The target is a bacterial DUF2249 domain-containing protein: MSDTEQVLDVRNEPPFRRHELIFRTYQALQPGEGFLLVNDHDPKPLYYQFSAEHAGEFTWDYVETGPDVWRVRIGRTAP

The starting minibinder is: MSSREKKLFIAIWLYYKFGPGVLDALSISKEEFFKYAKKVMKEKKKSKEEVIEEGKRLYEKLKNTEEFYEFFPV

Predicted complex (target, then binder):
């Protein structure tokens, strides 16, 4: 498998569940893998949580920046 | 400590570790942030470095709690 990327759409999840789903998805990634987060607002606070927990080990790329739909590609860096 | 004060205390650590952009991300004005930081250092007789470390410890205590999601919404 050379190209499959998981899409994680949390717009229908309650706020407290969104964090759990996102970090669980991230923790299951192999190095070099990523997922596309789909959210209903800018998840910038989450970026700082990733920075606090996974500095130097994650990637963060905005794909769509609202106003109604936010898509961010979140990945685990390859060694 | 109120929820707002917890958020501001954690923000001290994040600001000095990762830069000023965290204030916008957490909806904290620069005026409120620096007023609070000065107050804490003066009233507790603590250095900037001590307050930063306390903010980090508060983050570690509160992360993965439901209360935390009010500070760091997704």
């Amino acid at each position: 498998m050379s190209d499959t990327e998981q899409v994680l759409d949390v717009r229908n999840e309650p706020p407290f569940r969104r964090h759990e789903l996102i970090f669980r998805t991230y923790q299951a990634l192999q190095p070099g893998e990523g997922f596309l987060l789909v959210n209903d607002h800018d998840p910038k606070p989450l970026y700082y949580q990733f920075s606090a927990e996974h500095a130097g080990e994650f990637t963060w790329d905005y794909v769509e920046t609202g106003p109604d739909v936010w898509r961010v590609r979140i990945g685990r860096t390859a060694p | 400590m109120s929820s707002r004060e917890k958020k501001l205390f954690i923000a001290i650590w994040l600001y000095y570790k990762f830069g000023p952009g965290v204030l916008d991300a957490l909806s904290i004005s620069k005026e409120e942030f620096f007023k609070y930081a000065k107050k804490v250092m003066k009233e507790k007789k603590k250095s900037k470095e001590e307050v930063i470390e306390e903010g980090k410890r508060l983050y570690e205590k509160l992360k993965n709690t439901e209360e935390f999601y009010e500070f760091f919404p997704v």

All structures and binding changes here are computed predictions, unconfirmed by measurement.

What happens when the binder takes Tyr59→Glu and Phe72→Tyr together? Tyr59 touches target Ala52 and hydrogen-bonds to target Glu53, while Phe72 rests on target Pro45, with a backbone hydrogen bond to target His19. The mutant underperforms badly in silico, so the starting design remains the incumbent. No reliable binding mode emerges. Glu59 may repel target Glu53, but neither mutation is tested alone.

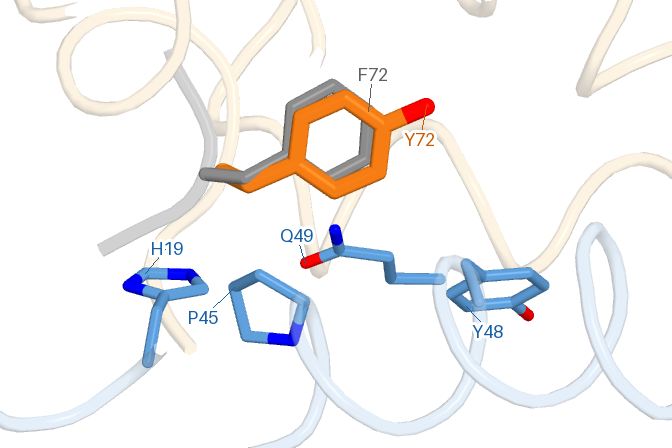
Phe72→Tyr, with the old side chain gray, the new one orange, and target His19, Pro45, Tyr48 and Gln49 blue. Dashes in these pictures mark polar contacts in a single prediction; some don't hold up in repeat predictions, and the text doesn't count them.

How does Leu14→Ile fare in the first helix, where leucine grazes target Tyr48? The predicted loss is large. The model cannot place this mutant with confidence, perhaps because isoleucine branches close to the backbone and suits the helix less well.

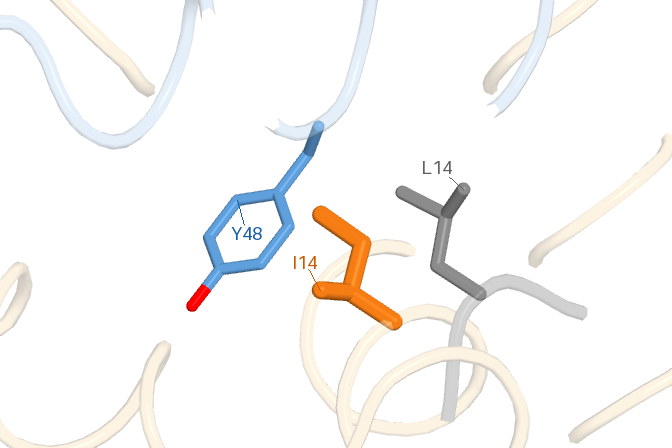
Leu14→Ile beside target Tyr48.

What does Phe18→Gly do, removing a first-helix ring that lies against target Tyr48, Ser51 and Ala52? It outperforms the incumbent in silico and replaces it. Glycine only skims those residues, but binder Trp13, Leu14 and Lys17 gain contacts with target Glu53, Gln49 and Ala52, respectively. Losses include binder Val22's backbone hydrogen bond to target Tyr48 and binder Lys63's salt bridge to target Glu53. Removing the ring probably lets the helix settle closer.

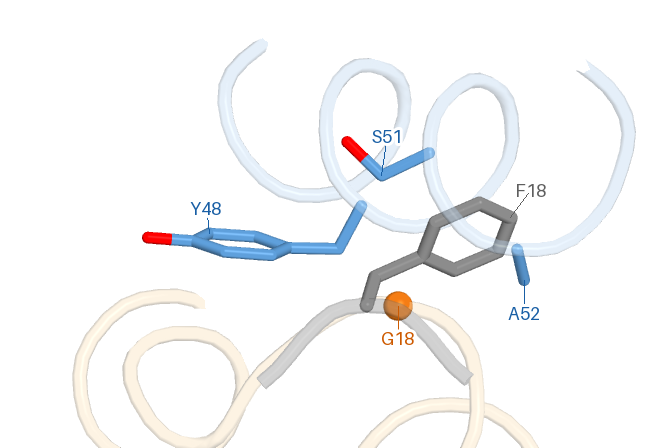
Phe18→Gly with target Tyr48, Ser51 and Ala52.

Does Glu66→Met matter in the fifth helix, where glutamate leans on target Phe16? It is predicted to be tolerated, with no clear change, and is not kept. Methionine meets the same ring, suggesting that this contact needs no charge.

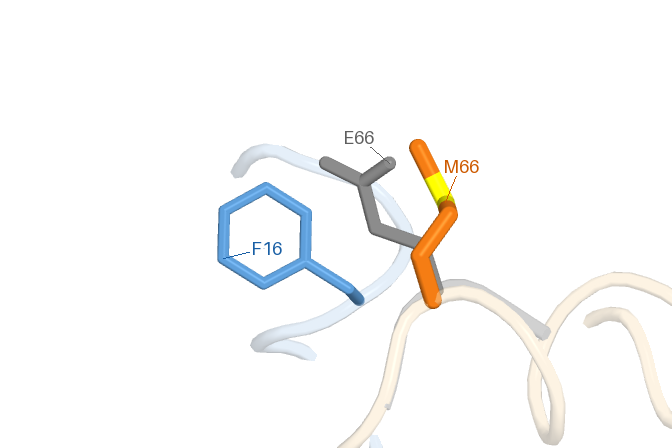
Glu66→Met next to target Phe16.

What follows from pairing Lys17→Val with Tyr69→Phe? The lysine contacts target Ala52, and the tyrosine target Pro15 and Phe16. By the model, this mutant is less likely to bind. Those contacts persist and Phe69 adds target His19, but binder Phe72 leaves target Pro45. Valine's poor fit to helices or the missing hydroxyl could be responsible.

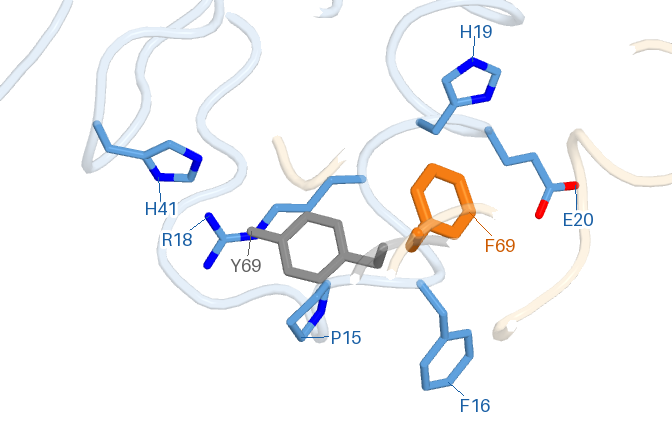
Tyr69→Phe among target residues including Pro15, Phe16 and His19.

And Lys63→Tyr, at a fourth-helix position that now lies against target His19? It is predicted to be severely damaging. No dependable complex is found; a rigid, neutral ring may not fit where flexible, charged lysine does.

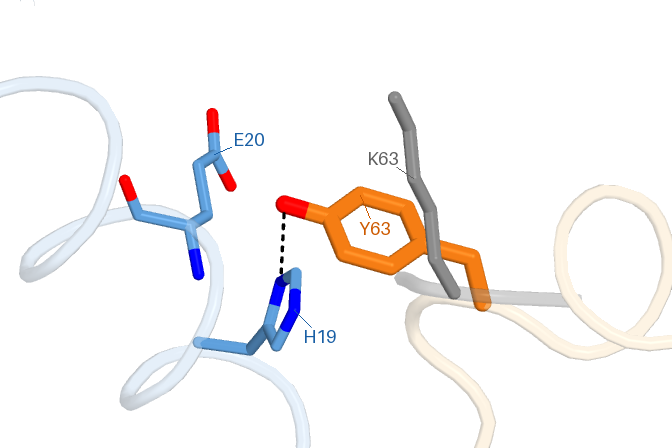
Lys63→Tyr near target His19 and Glu20.

How does the contact with target Ala52 respond to Lys17→Arg? The mutant performs about equally in silico, and the incumbent stays. Arginine keeps the contact, plausibly because it too is long, flexible and positive.

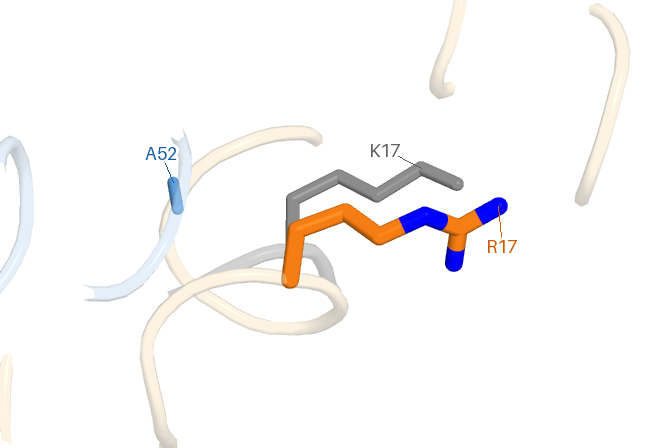
Lys17→Arg beside target Ala52.

What comes of Gly18→Glu, where glycine lightly brushes target Tyr48, Ser51 and Ala52? The result is a predicted loss. Glutamate contacts target Tyr48 and hydrogen-bonds to target Ser51, and binder Lys63 recovers its salt bridge. However, binder Trp13 and Leu14 lose target Glu53 and Gln49, as though the side chain props the helix away again.

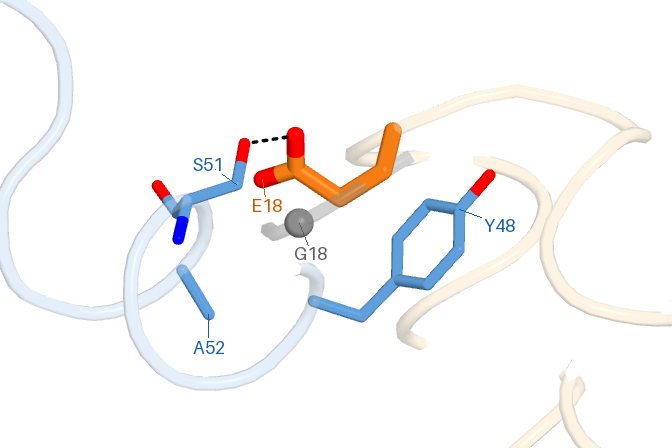
Gly18→Glu with target Tyr48, Ser51 and Ala52.

How do Leu14→Val and Val74→Leu perform together? Leu14 touches target Gln49, while the terminal Val74 touches target Leu46 and has a backbone hydrogen bond to target His41. The pair underperforms in silico. Val14 meets target Tyr48 instead, Leu74 adds target Arg18, and binder Phe72 loses target Pro45. Branching at position 14 is again a suspect, though the effects cannot be separated.

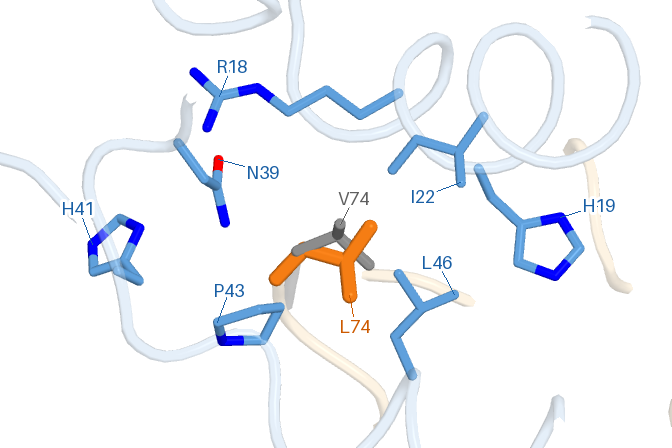
Val74→Leu among target residues including Arg18, His41 and Leu46.

What about Gly18→Ser, a small addition where glycine only just reaches target Tyr48, Ser51 and Ala52? The model rates it less likely to bind. Serine engages these residues more fully, but binder Leu14 loses target Gln49. Even a short side chain appears to disturb the helix's seating.

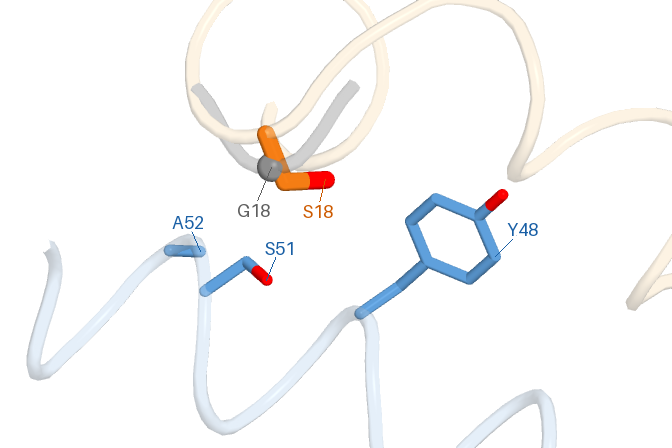
Gly18→Ser facing target Tyr48, Ser51 and Ala52.

What is the effect of Thr65→Asn, in a loop that makes glancing contact with target Phe16? It brings a predicted gain and becomes the incumbent. Asparagine is equally peripheral, but the binder's tail shifts: Pro73 replaces Phe72 against target Pro45, and Val74 reaches target Pro15. Asparagine often suits turns, so the benefit may come through loop shape.

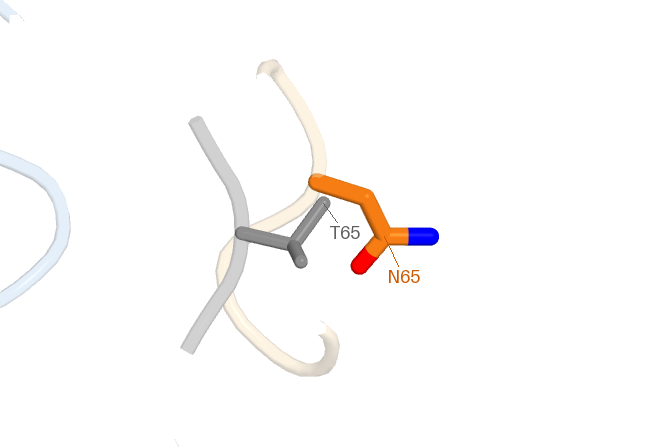
Thr65→Asn, with no target residue near enough to draw.

How does the neighbouring Asn64→Tyr fare, given that this asparagine also grazes target Phe16? It is predicted to be damaging. Tyrosine reaches target Glu20, binder Tyr59 switches its hydrogen bond from target His19 to Glu53, and the tail loses its new contacts. The ring may pull the binder into a less favorable position.

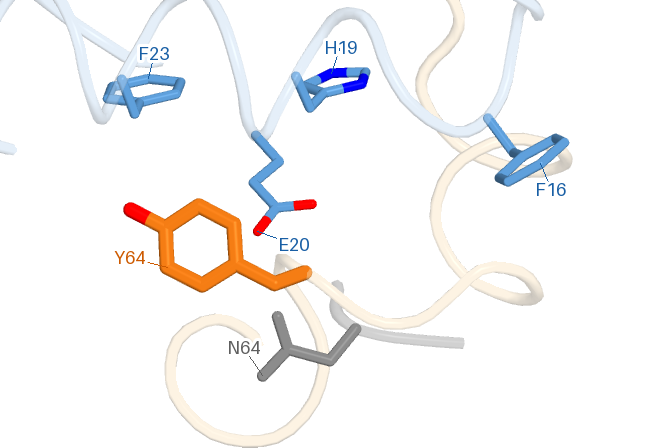
Asn64→Tyr with target Phe16, His19, Glu20 and Phe23.

What if Asn64→Gly instead removes that side chain beside target Phe16? This mutant underperforms in silico. Glycine makes no lasting contact, and binder Lys63 and Pro73 lose target His19 and Pro45, respectively. Asparagine may support a loop shape that neither glycine nor tyrosine preserves.

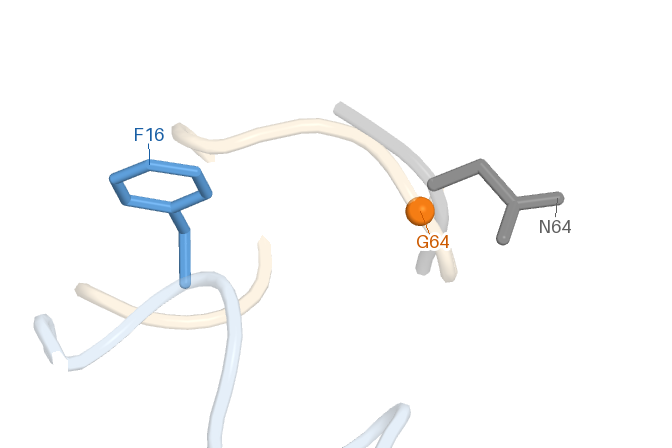
Asn64→Gly near target Phe16.

What does Val22→Phe do in the second helix, where valine sits against target Tyr48? By the model, binding becomes far less likely. Phenylalanine keeps that contact, but binder Ala25 loses target Pro45 and binder Tyr69 loses target His19, hydrogen bond included. The extra bulk probably wedges the surfaces apart.

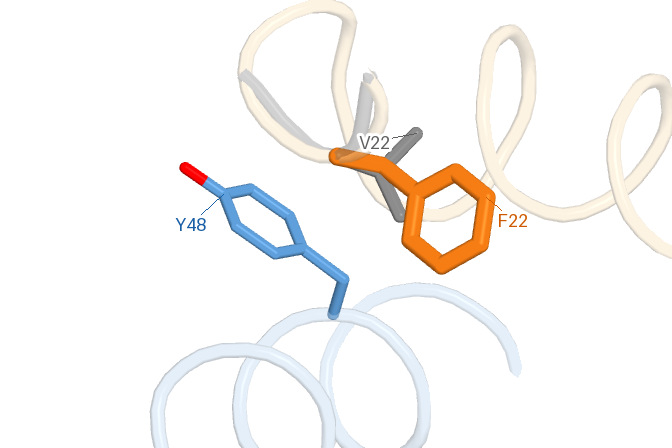
Val22→Phe beside target Tyr48.

How does Leu14→Ile behave in the present incumbent, where leucine contacts target Gln49? It gives a predicted loss, milder than before. Isoleucine meets target Tyr48 and Ala52 instead, binder Tyr59 loses its packing against target Gln49, and the tail rearranges. All the mutants at position 14 are consistent with a cost for branching near the backbone.

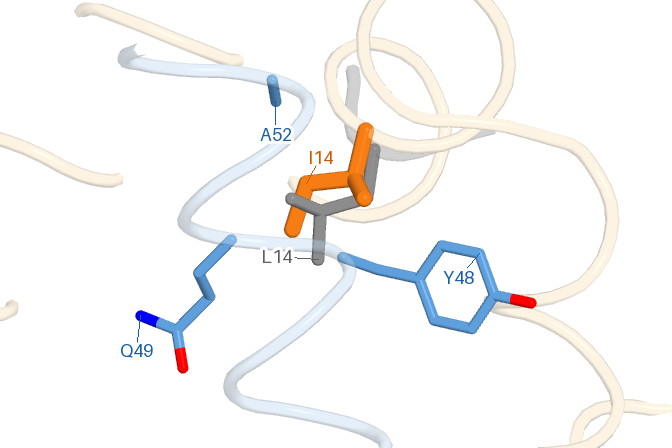
Leu14→Ile with target Tyr48, Gln49 and Ala52.

What results from combining Phe9→Leu and Val74→Ile? Phe9, in the first helix, has no persistent target contact; Val74 touches target Pro15 and His19, with a backbone hydrogen bond to target His41. The pair is predicted to be advantageous, and both mutations enter the incumbent. Leu9 stays off the interface, while Ile74 retains valine's contacts and adds target Arg18. Fuller terminal packing or a change within the binder could explain the gain, but neither is isolated.

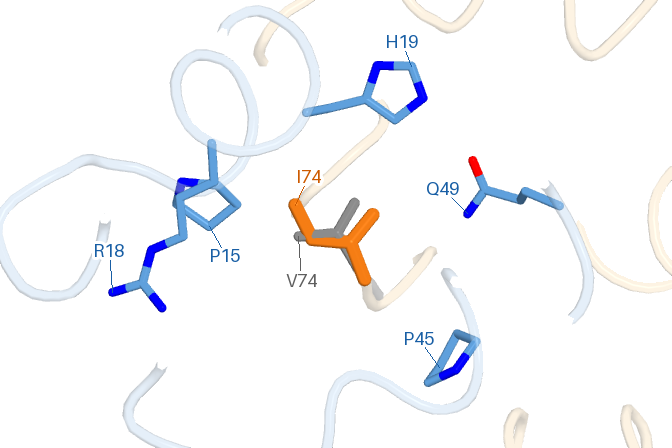
Val74→Ile among target residues including Pro15, Arg18 and His19.

How do Lys17→Leu and Ile74→Arg fare, replacing the residues against target Ala52 and against target Pro15, Arg18 and His19? The predicted loss is severe, and the model finds no convincing placement. Arg74 might repel target Arg18, although losing the lysine may also matter.

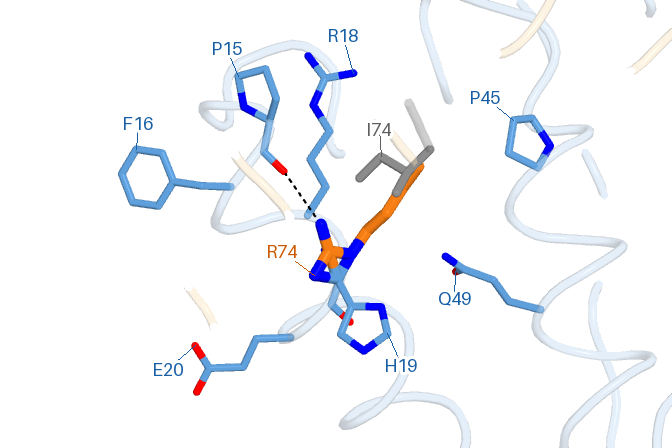
Ile74→Arg with nearby target residues including Pro15, Arg18 and His19.

What does Gly21→Ala do by adding a methyl group where the second helix skims target Tyr48? The mutant underperforms in silico. Alanine makes fuller contact with that ring and no other contact changes, so the contacts do not explain the result.

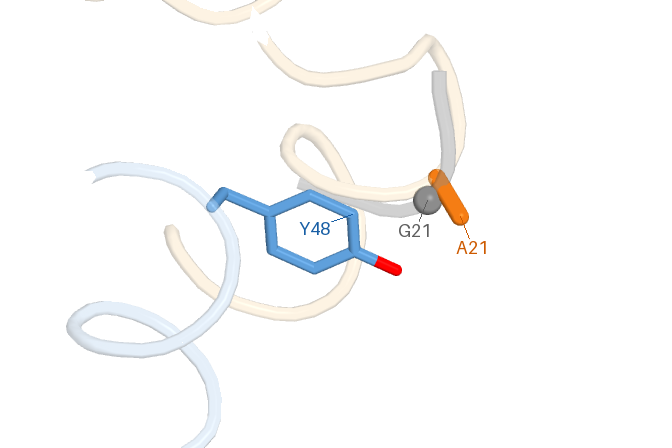
Gly21→Ala next to target Tyr48.

And Lys17→Ile alone, at the contact with target Ala52? It is predicted to be highly damaging. That contact survives, but binder Trp13 and Leu14 lose target Glu53 and Gln49, and binder Tyr59 trades its hydrogen bond to target His19 for one to Glu53. Since arginine is tolerated, this position seems to prefer a long, positive side chain to a branched, hydrophobic one.

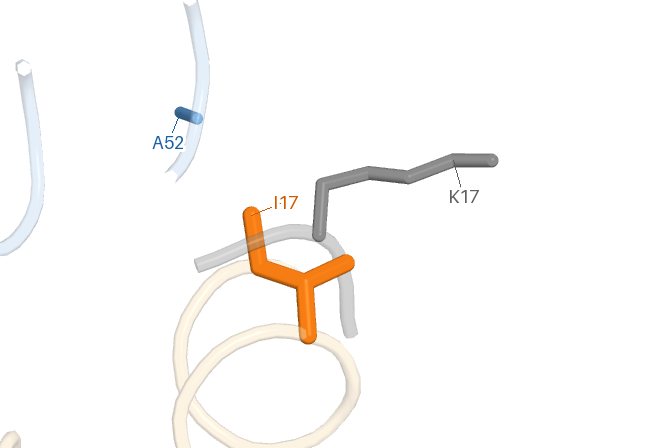
Lys17→Ile beside target Ala52.

The best design carries Phe9→Leu, Phe18→Gly, Thr65→Asn and Val74→Ile. It has a confidently predicted interface and far outperforms the starting design in silico. Its sequence is: MSSREKKLLIAIWLYYKGGPGVLDALSISKEEFFKYAKKVMKEKKKSKEEVIEEGKRLYEKLKNNEEFYEFFPI

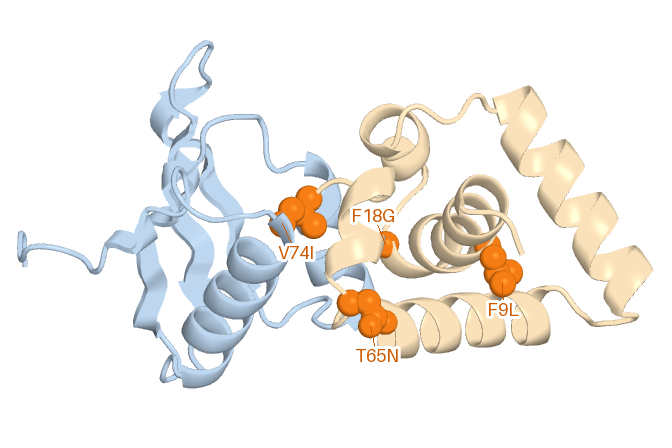
The final complex, with the target pale blue, the binder pale orange and side chains that differ from the start as orange spheres.

Along the target helix from Lys44 to Glu53, the predictions favor a close fit from binder Trp13, Leu14, Lys17, Val22, Ala25 and Leu26. They prefer leucine at 14, lysine or arginine at 17, glycine at 18 and 21, and compact valine over a ring at 22.

Around target Pro15, Phe16, Arg18 and His19, the favored design uses binder Tyr59 and Tyr69 to hydrogen-bond to the histidine, with flexible Lys63 alongside; position 66 accepts glutamate or methionine. Asparagines are preferred at loop positions 64 and 65. A nonpolar tail completes the modelled interface, with binder Pro73 on target Pro45 and binder Ile74 making a backbone hydrogen bond to target His41.

The predictions argue against added bulk facing target Tyr48 and against branching near the backbone at binder positions 14 and 17. On the weaker evidence of paired mutations, they also discourage glutamate at 59 and arginine at 74. An attractive contact is not enough by itself: the salt bridge from binder Lys63 to target Glu53 returns only in mutants that underperform in silico, suggesting that the overall fit matters more.